Researcher: The target is a DUF6129 domain-containing protein from Hyphomicrobiales, possibly just one domain of it: MTVNSNDLAEIGKELTAAGVDGALFATLRGRFPHLSWTRCDASDVVEEPFQTIGGFDLHLIDTRDHCVHIVSDPEHATGIILATRSATA

The starting binder is a nanobody, numbered sequentially along its chain: EVQLVESGGGLVQPGRSLTLSCAASGFDVDYRSMGWYRQAPGKQRELVAAIAFDNDYQADSVKGRFTISRDNAKNSIYLQMNSLRPEDTALYYCARILFRRNGGGTFVWGQGTQVTVSS

Where do they meet?

Modeller: Mainly along target residues Thr38 to Glu47 and Cys67 to Ser72, plus Ile81, Thr84 and Ser86. The binder's CDR1 lies by target Asp41, Ser43 and Asp44, and CDR2 covers target Arg39. CDR3 pairs with the target's backbone and reaches a hydrophobic patch. All structures and outcomes here are computed, with binding judged from predicted interfaces rather than measured.

Researcher: With that design as the baseline, what does F99L+R100S do?

Modeller: In CDR3, Phe99 rests against target Cys40, Asp44, Val45, Val68, Ile70 and Ile81, while Arg100 pairs backbones with target Ile70. The modelled interface holds level, and neither substitution is kept. Both positions retain their backbone hydrogen bonds, which may cushion the change, although Leu99 packs only against target Val45.

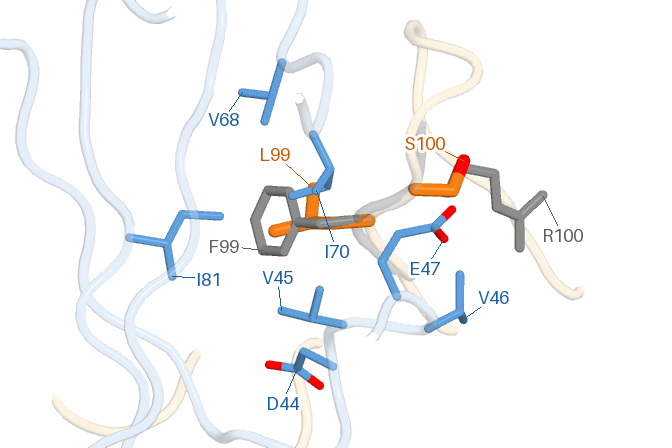
F99L+R100S near target Val45, Val68 and Ile70, with old side chains gray, new ones orange and target residues blue. Dashes in these pictures mark polar contacts in a single prediction; only those that persist from model to model count as bonds in the text.

Researcher: And D54G+I97P?

Modeller: Asp54 in CDR2 forms a salt bridge with target Arg39, and Ile97 in CDR3 grazes target Asp44. The modelled interface deteriorates sharply, leaving no reliable pose. The lost charge or proline's backbone constraint could be responsible.

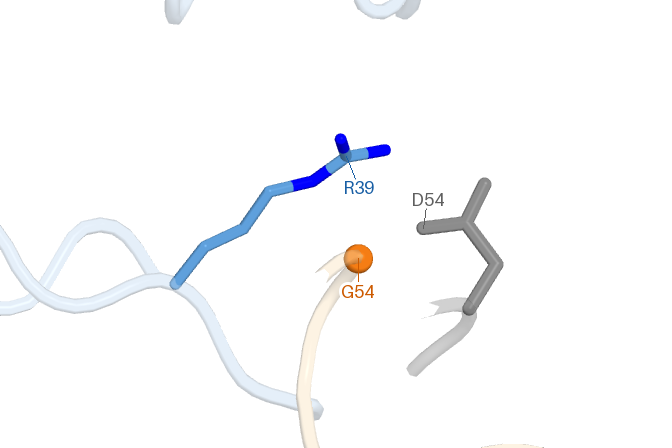
D54G beside target Arg39, with the variant laid onto the baseline pose.

Researcher: What about Y31G+S33K in CDR1?

Modeller: Tyr31 lies against target Asp41 and Ser86, and Ser33 hydrogen-bonds to target Asp44. Here the modelled interface deteriorates, and the binder's placement becomes uncertain. Losing the ring may cost packing, or lysine may be too long.

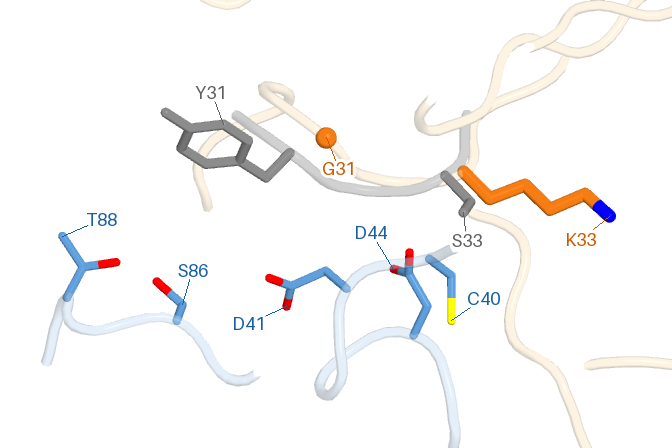
Y31G+S33K with target Asp41, Asp44 and Ser86.

Researcher: How does N102Q fare?

Modeller: Asn102 in CDR3 only brushes target His69. The modelled interface is essentially unchanged, so the baseline stays. Glutamine makes equally little contact, suggesting that neither amide contributes much.

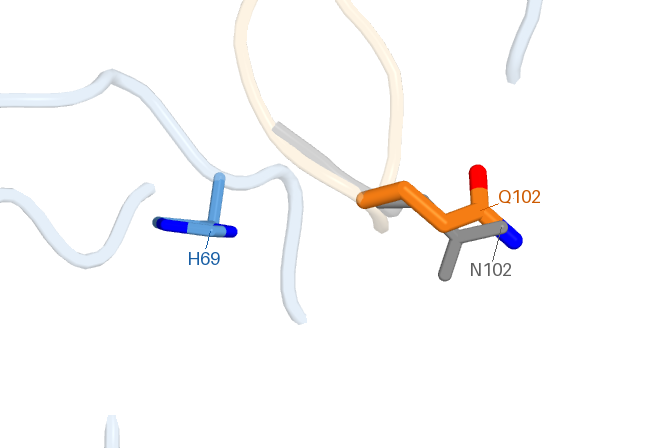
N102Q beside target His69.

Researcher: What happens with R32T+I97Y?

Modeller: Arg32 in CDR1 hydrogen-bonds to target Ser43, and binder Ile97 skims target Asp44. A large deterioration of the modelled interface follows, with no dependable pose. Threonine may lack reach, or tyrosine may crowd CDR3.

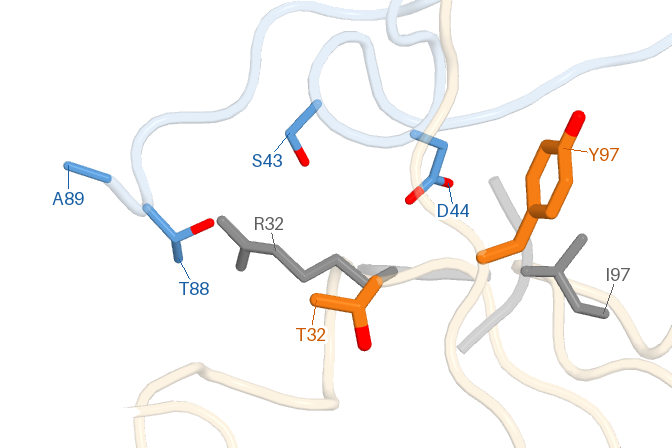
R32T+I97Y laid onto the baseline pose, near target Ser43 and Asp44.

Researcher: And F99D+R100Y?

Modeller: Binder Phe99 occupies the hydrophobic patch, and its neighbour Arg100 bonds to the backbone of target Ile70. The modelled interface deteriorates severely, and no clear pose emerges. Burying a carboxylate among hydrocarbon side chains is probably costly, though the tyrosine could also contribute.

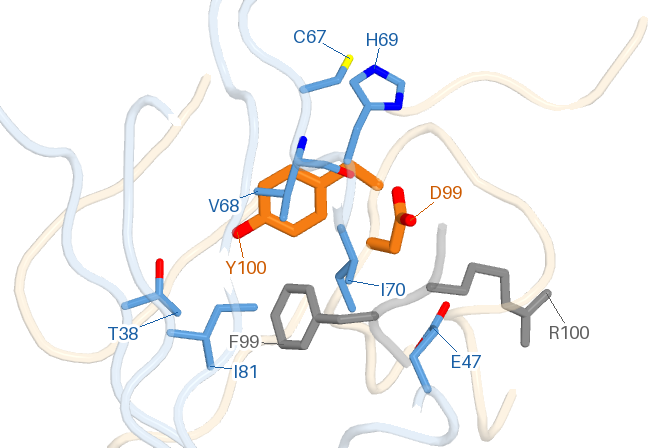
F99D+R100Y with target Glu47, Val68, Ile70 and Ile81.

Researcher: What does R96L+R100S do?

Modeller: Arg96 in CDR3 bonds to the backbone of target Ser43 and forms a salt bridge with target Asp44. Binder Arg100 pairs with target Ile70. The modelled interface improves, making this the baseline. Ser100 keeps the backbone bond, but Leu96 scarcely reaches target Asp44, and binder Ser33 loses its bonds there. Meanwhile, binder Tyr31 gains packing against target Arg39 and Cys40, as does binder Arg32 against target Asp41. That may compensate, but neither substitution can take sole credit.

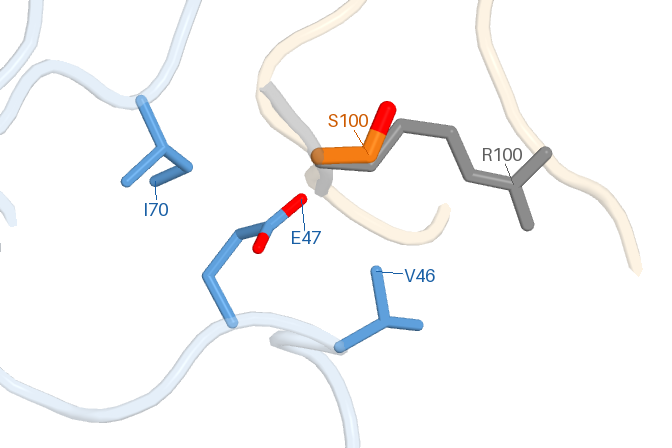
R100S with target Val46, Glu47 and Ile70.

Researcher: From there, what about S33H+L96R?

Modeller: Binder Ser33 now has no stable contact, and binder Leu96 only grazes target Asp44. With this pair the modelled interface improves, and the baseline now carries His33, Arg96 and Ser100. His33 bonds through its backbone to target Asp44. The restored Arg96 recovers its salt bridge and bonds to both backbone and side chain of target Ser43. Binder Arg32 shifts its salt bridge from target Asp44 to Asp41. This fuller polar network plausibly suits the acidic surface, though histidine's share is not isolated.

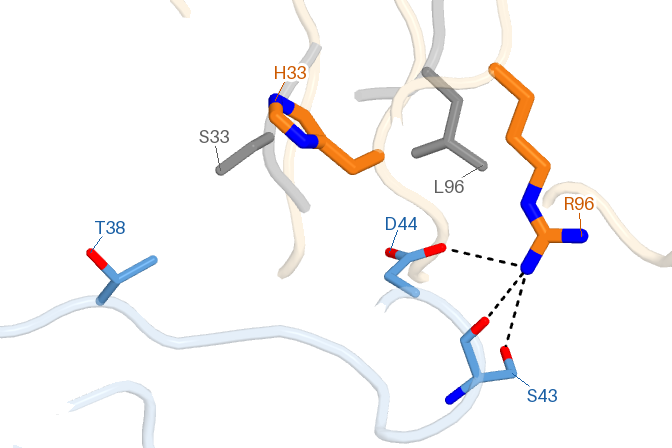
S33H+L96R with target Thr38, Ser43 and Asp44.

Researcher: And S100Y alone?

Modeller: Binder Ser100 holds target Ile70 backbone to backbone. The modelled interface deteriorates greatly, without a trustworthy pose. Since arginine and serine both allow that bond, a rigid, bulky ring may be what fits poorly. Tyrosine could therefore have hurt in F99D+R100Y too.

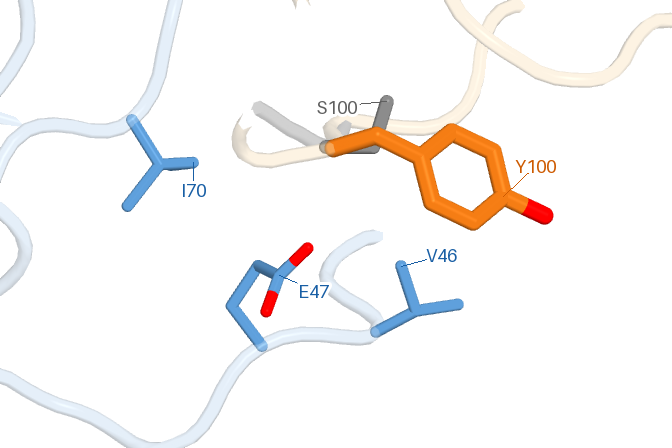
S100Y with target Val46, Glu47 and Ile70.

Researcher: What comes of F53E+R101L?

Modeller: Phe53 in CDR2 covers target Arg39, Cys40, Asp41 and Thr84. Arg101 in CDR3 forms a salt bridge with target Glu47 and also contacts target His69 and Ile70. This trial brings a steep deterioration of the modelled interface, and the pose is unresolved. Aromatic packing and a complementary charge are removed together, so either might explain it.

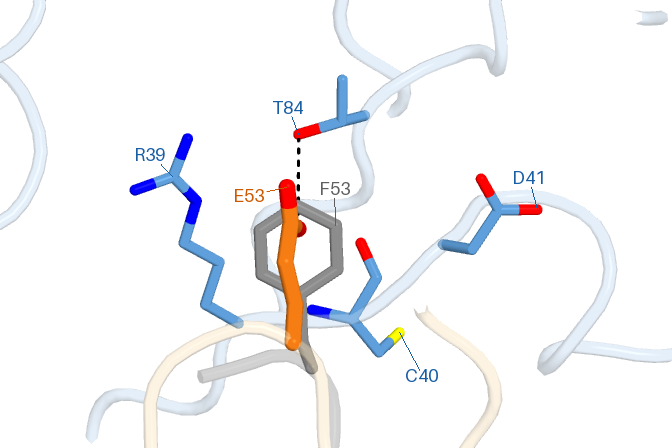
F53E with target Arg39, Cys40, Asp41 and Thr84.

Researcher: How about I97L+F99L?

Modeller: Binder Ile97 hardly meets target Asp44, whereas binder Phe99 fills the hydrophobic patch. The modelled interface deteriorates heavily, with no settled placement. Leu99 was tolerated earlier, so Ile97 may help shape the loop, or the changed baseline may matter. The contacts cannot say which.

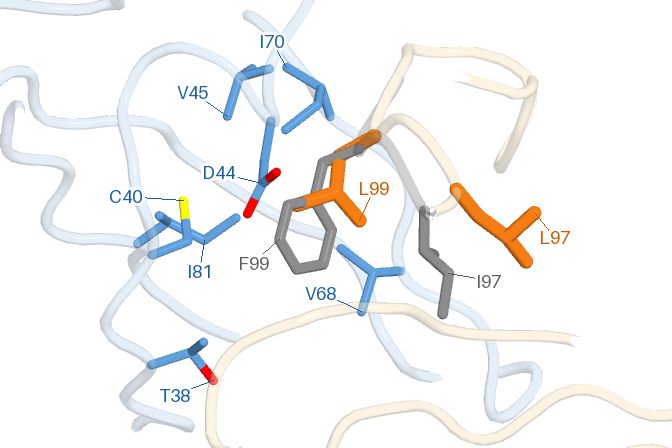
I97L+F99L with target Asp44, Val45, Val68 and Ile70.

Researcher: What does R32H do?

Modeller: Binder Arg32 lies against target Asp41 and Asp44, forming a salt bridge with the former and a hydrogen bond with target Ser43. The modelled interface deteriorates sharply. His32 still touches both aspartates and bonds to Asp44, but the salt bridge disappears, as does the one between binder Asp54 and target Arg39. Shorter and mostly neutral, histidine probably cannot replace arginine's reach and charge.

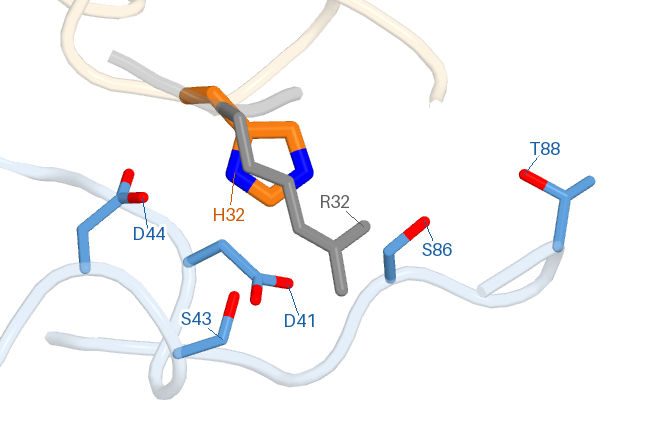
R32H with target Asp41, Ser43 and Asp44.

Researcher: And I97P+F99K?

Modeller: Binder Ile97 makes glancing contact with target Asp44, and binder Phe99 sits among target Val45, Val68, Ile70 and Ile81. Deterioration of the modelled interface is severe, and no credible pose remains. A charge in that patch and a proline in the loop are both plausible causes.

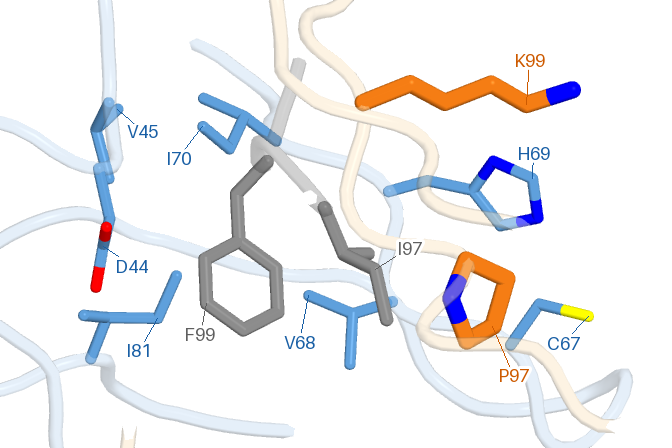
I97P+F99K with target Asp44, Val45, Val68 and Ile70.

Researcher: What about F53Y?

Modeller: Binder Phe53 rests on target Arg39, Cys40, Asp41 and Thr84. The modelled interface improves, and Tyr53 joins the baseline. It preserves that packing and adds a hydrogen bond to target Thr84, while binder Phe99 gains contact with target Thr38. The hydroxyl likely satisfies a polar partner at the ring's edge.

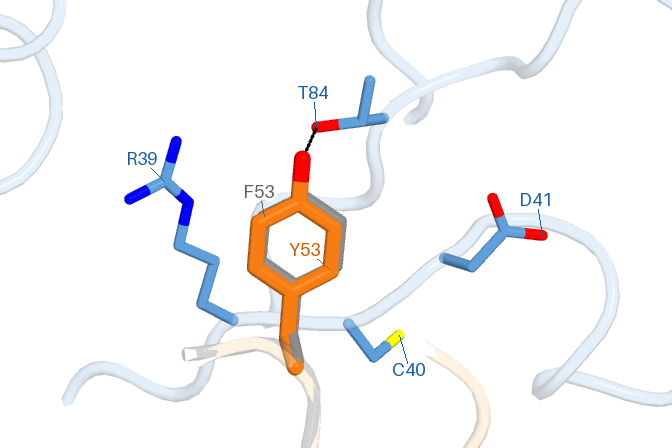
F53Y with target Arg39, Cys40, Asp41 and Thr84.

Researcher: How does F99L fare by itself?

Modeller: Binder Phe99 now touches target Thr38, Cys40, Asp44, Val45, Val68, Ile70 and Ile81. On this baseline, the modelled interface deteriorates. Leu99 keeps the backbone bonds to target Asp44 and Val46 but packs only against target Val45 and Val68. It seems to underfill the patch, although the level result for F99L+R100S suggests that the cost depends on the surrounding sequence.

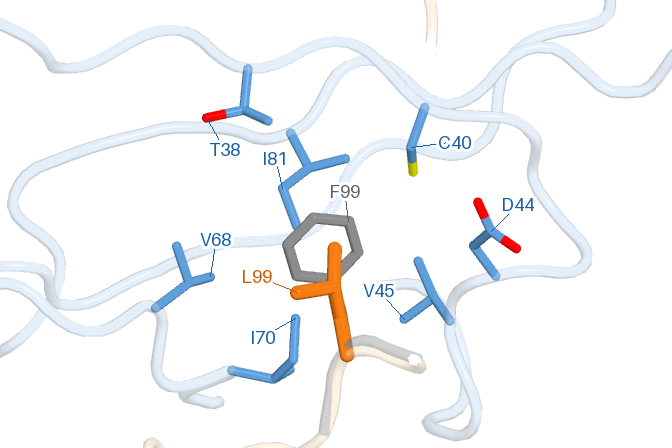
F99L with target Thr38, Val45, Val68, Ile70 and Ile81.

Researcher: And R32N+G103V?

Modeller: Binder Arg32 engages target Asp41, Ser43 and Asp44, while the backbone of Gly103 in CDR3 bonds to target His69. The modelled interface deteriorates greatly, and the binder sits differently. Asn32 bonds to the backbone of target Arg39, and Val103 has no lasting contact. Losing either arginine's charge or glycine's flexibility could cause the shift.

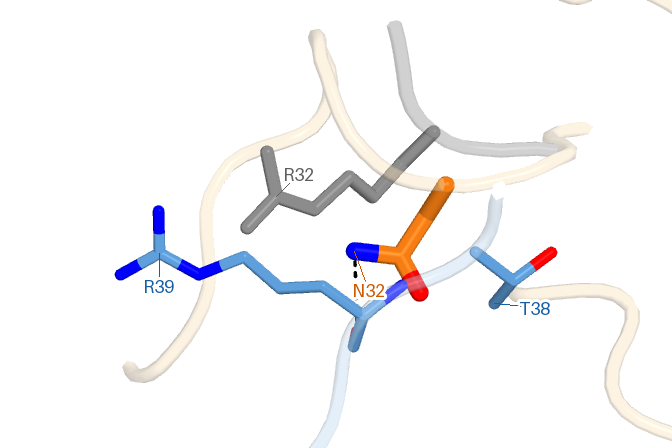
R32N near target Thr38 and Arg39, with the old binder laid onto the new pose.

Researcher: What does Y53A do?

Modeller: Binder Tyr53 covers target Arg39, Cys40 and Asp41 and bonds to target Thr84. The result is a large deterioration of the modelled interface. Ala53 just brushes target Arg39, and binder Arg32 and Phe99 each lose some packing. The ring apparently supports neighbouring contacts as well as its own.

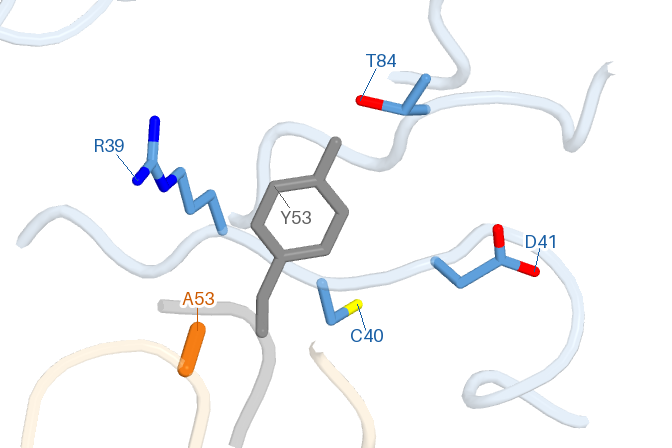
Y53A with target Arg39, Cys40, Asp41 and Thr84.

Researcher: Which design comes out best overall?

Modeller: The one carrying S33H+F53Y+R100S, whose interface is confidently predicted and greatly improved over the start: EVQLVESGGGLVQPGRSLTLSCAASGFDVDYRHMGWYRQAPGKQRELVAAIAYDNDYQADSVKGRFTISRDNAKNSIYLQMNSLRPEDTALYYCARILFSRNGGGTFVWGQGTQVTVSS

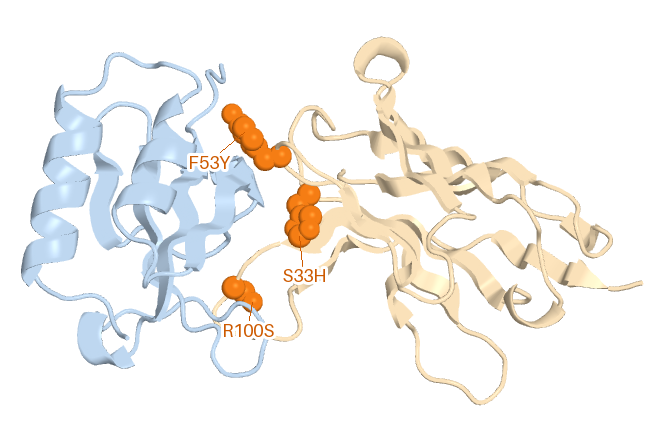
The final complex, with the target pale blue, the binder pale orange and the S33H+F53Y+R100S side chains as orange spheres.

Researcher: So what does this target want from a binder?

Modeller: The predictions favor two aromatic anchors: phenylalanine at binder position 99 for the hydrophobic patch, and tyrosine at 53 to cover target Arg39 and bond to target Thr84.

Around them, they favor complementary charges, most clearly binder Arg32 against target Asp41. The best design also pairs binder Asp54, Arg96 and Arg101 with target Arg39, Asp44 and Glu47, respectively. None of those three is tested alone, and one improved design lacks Arg96. Binder His33 is favored together with Arg96. At binder position 100, serine suffices, apparently because the backbone makes the contact.

The predictions argue against tyrosine at binder position 100, histidine at 32, and alanine at 53, while leucine at 99 is at best tolerated. On the less certain evidence of paired substitutions, they also favor keeping binder Ile97 and avoiding a charge at 99.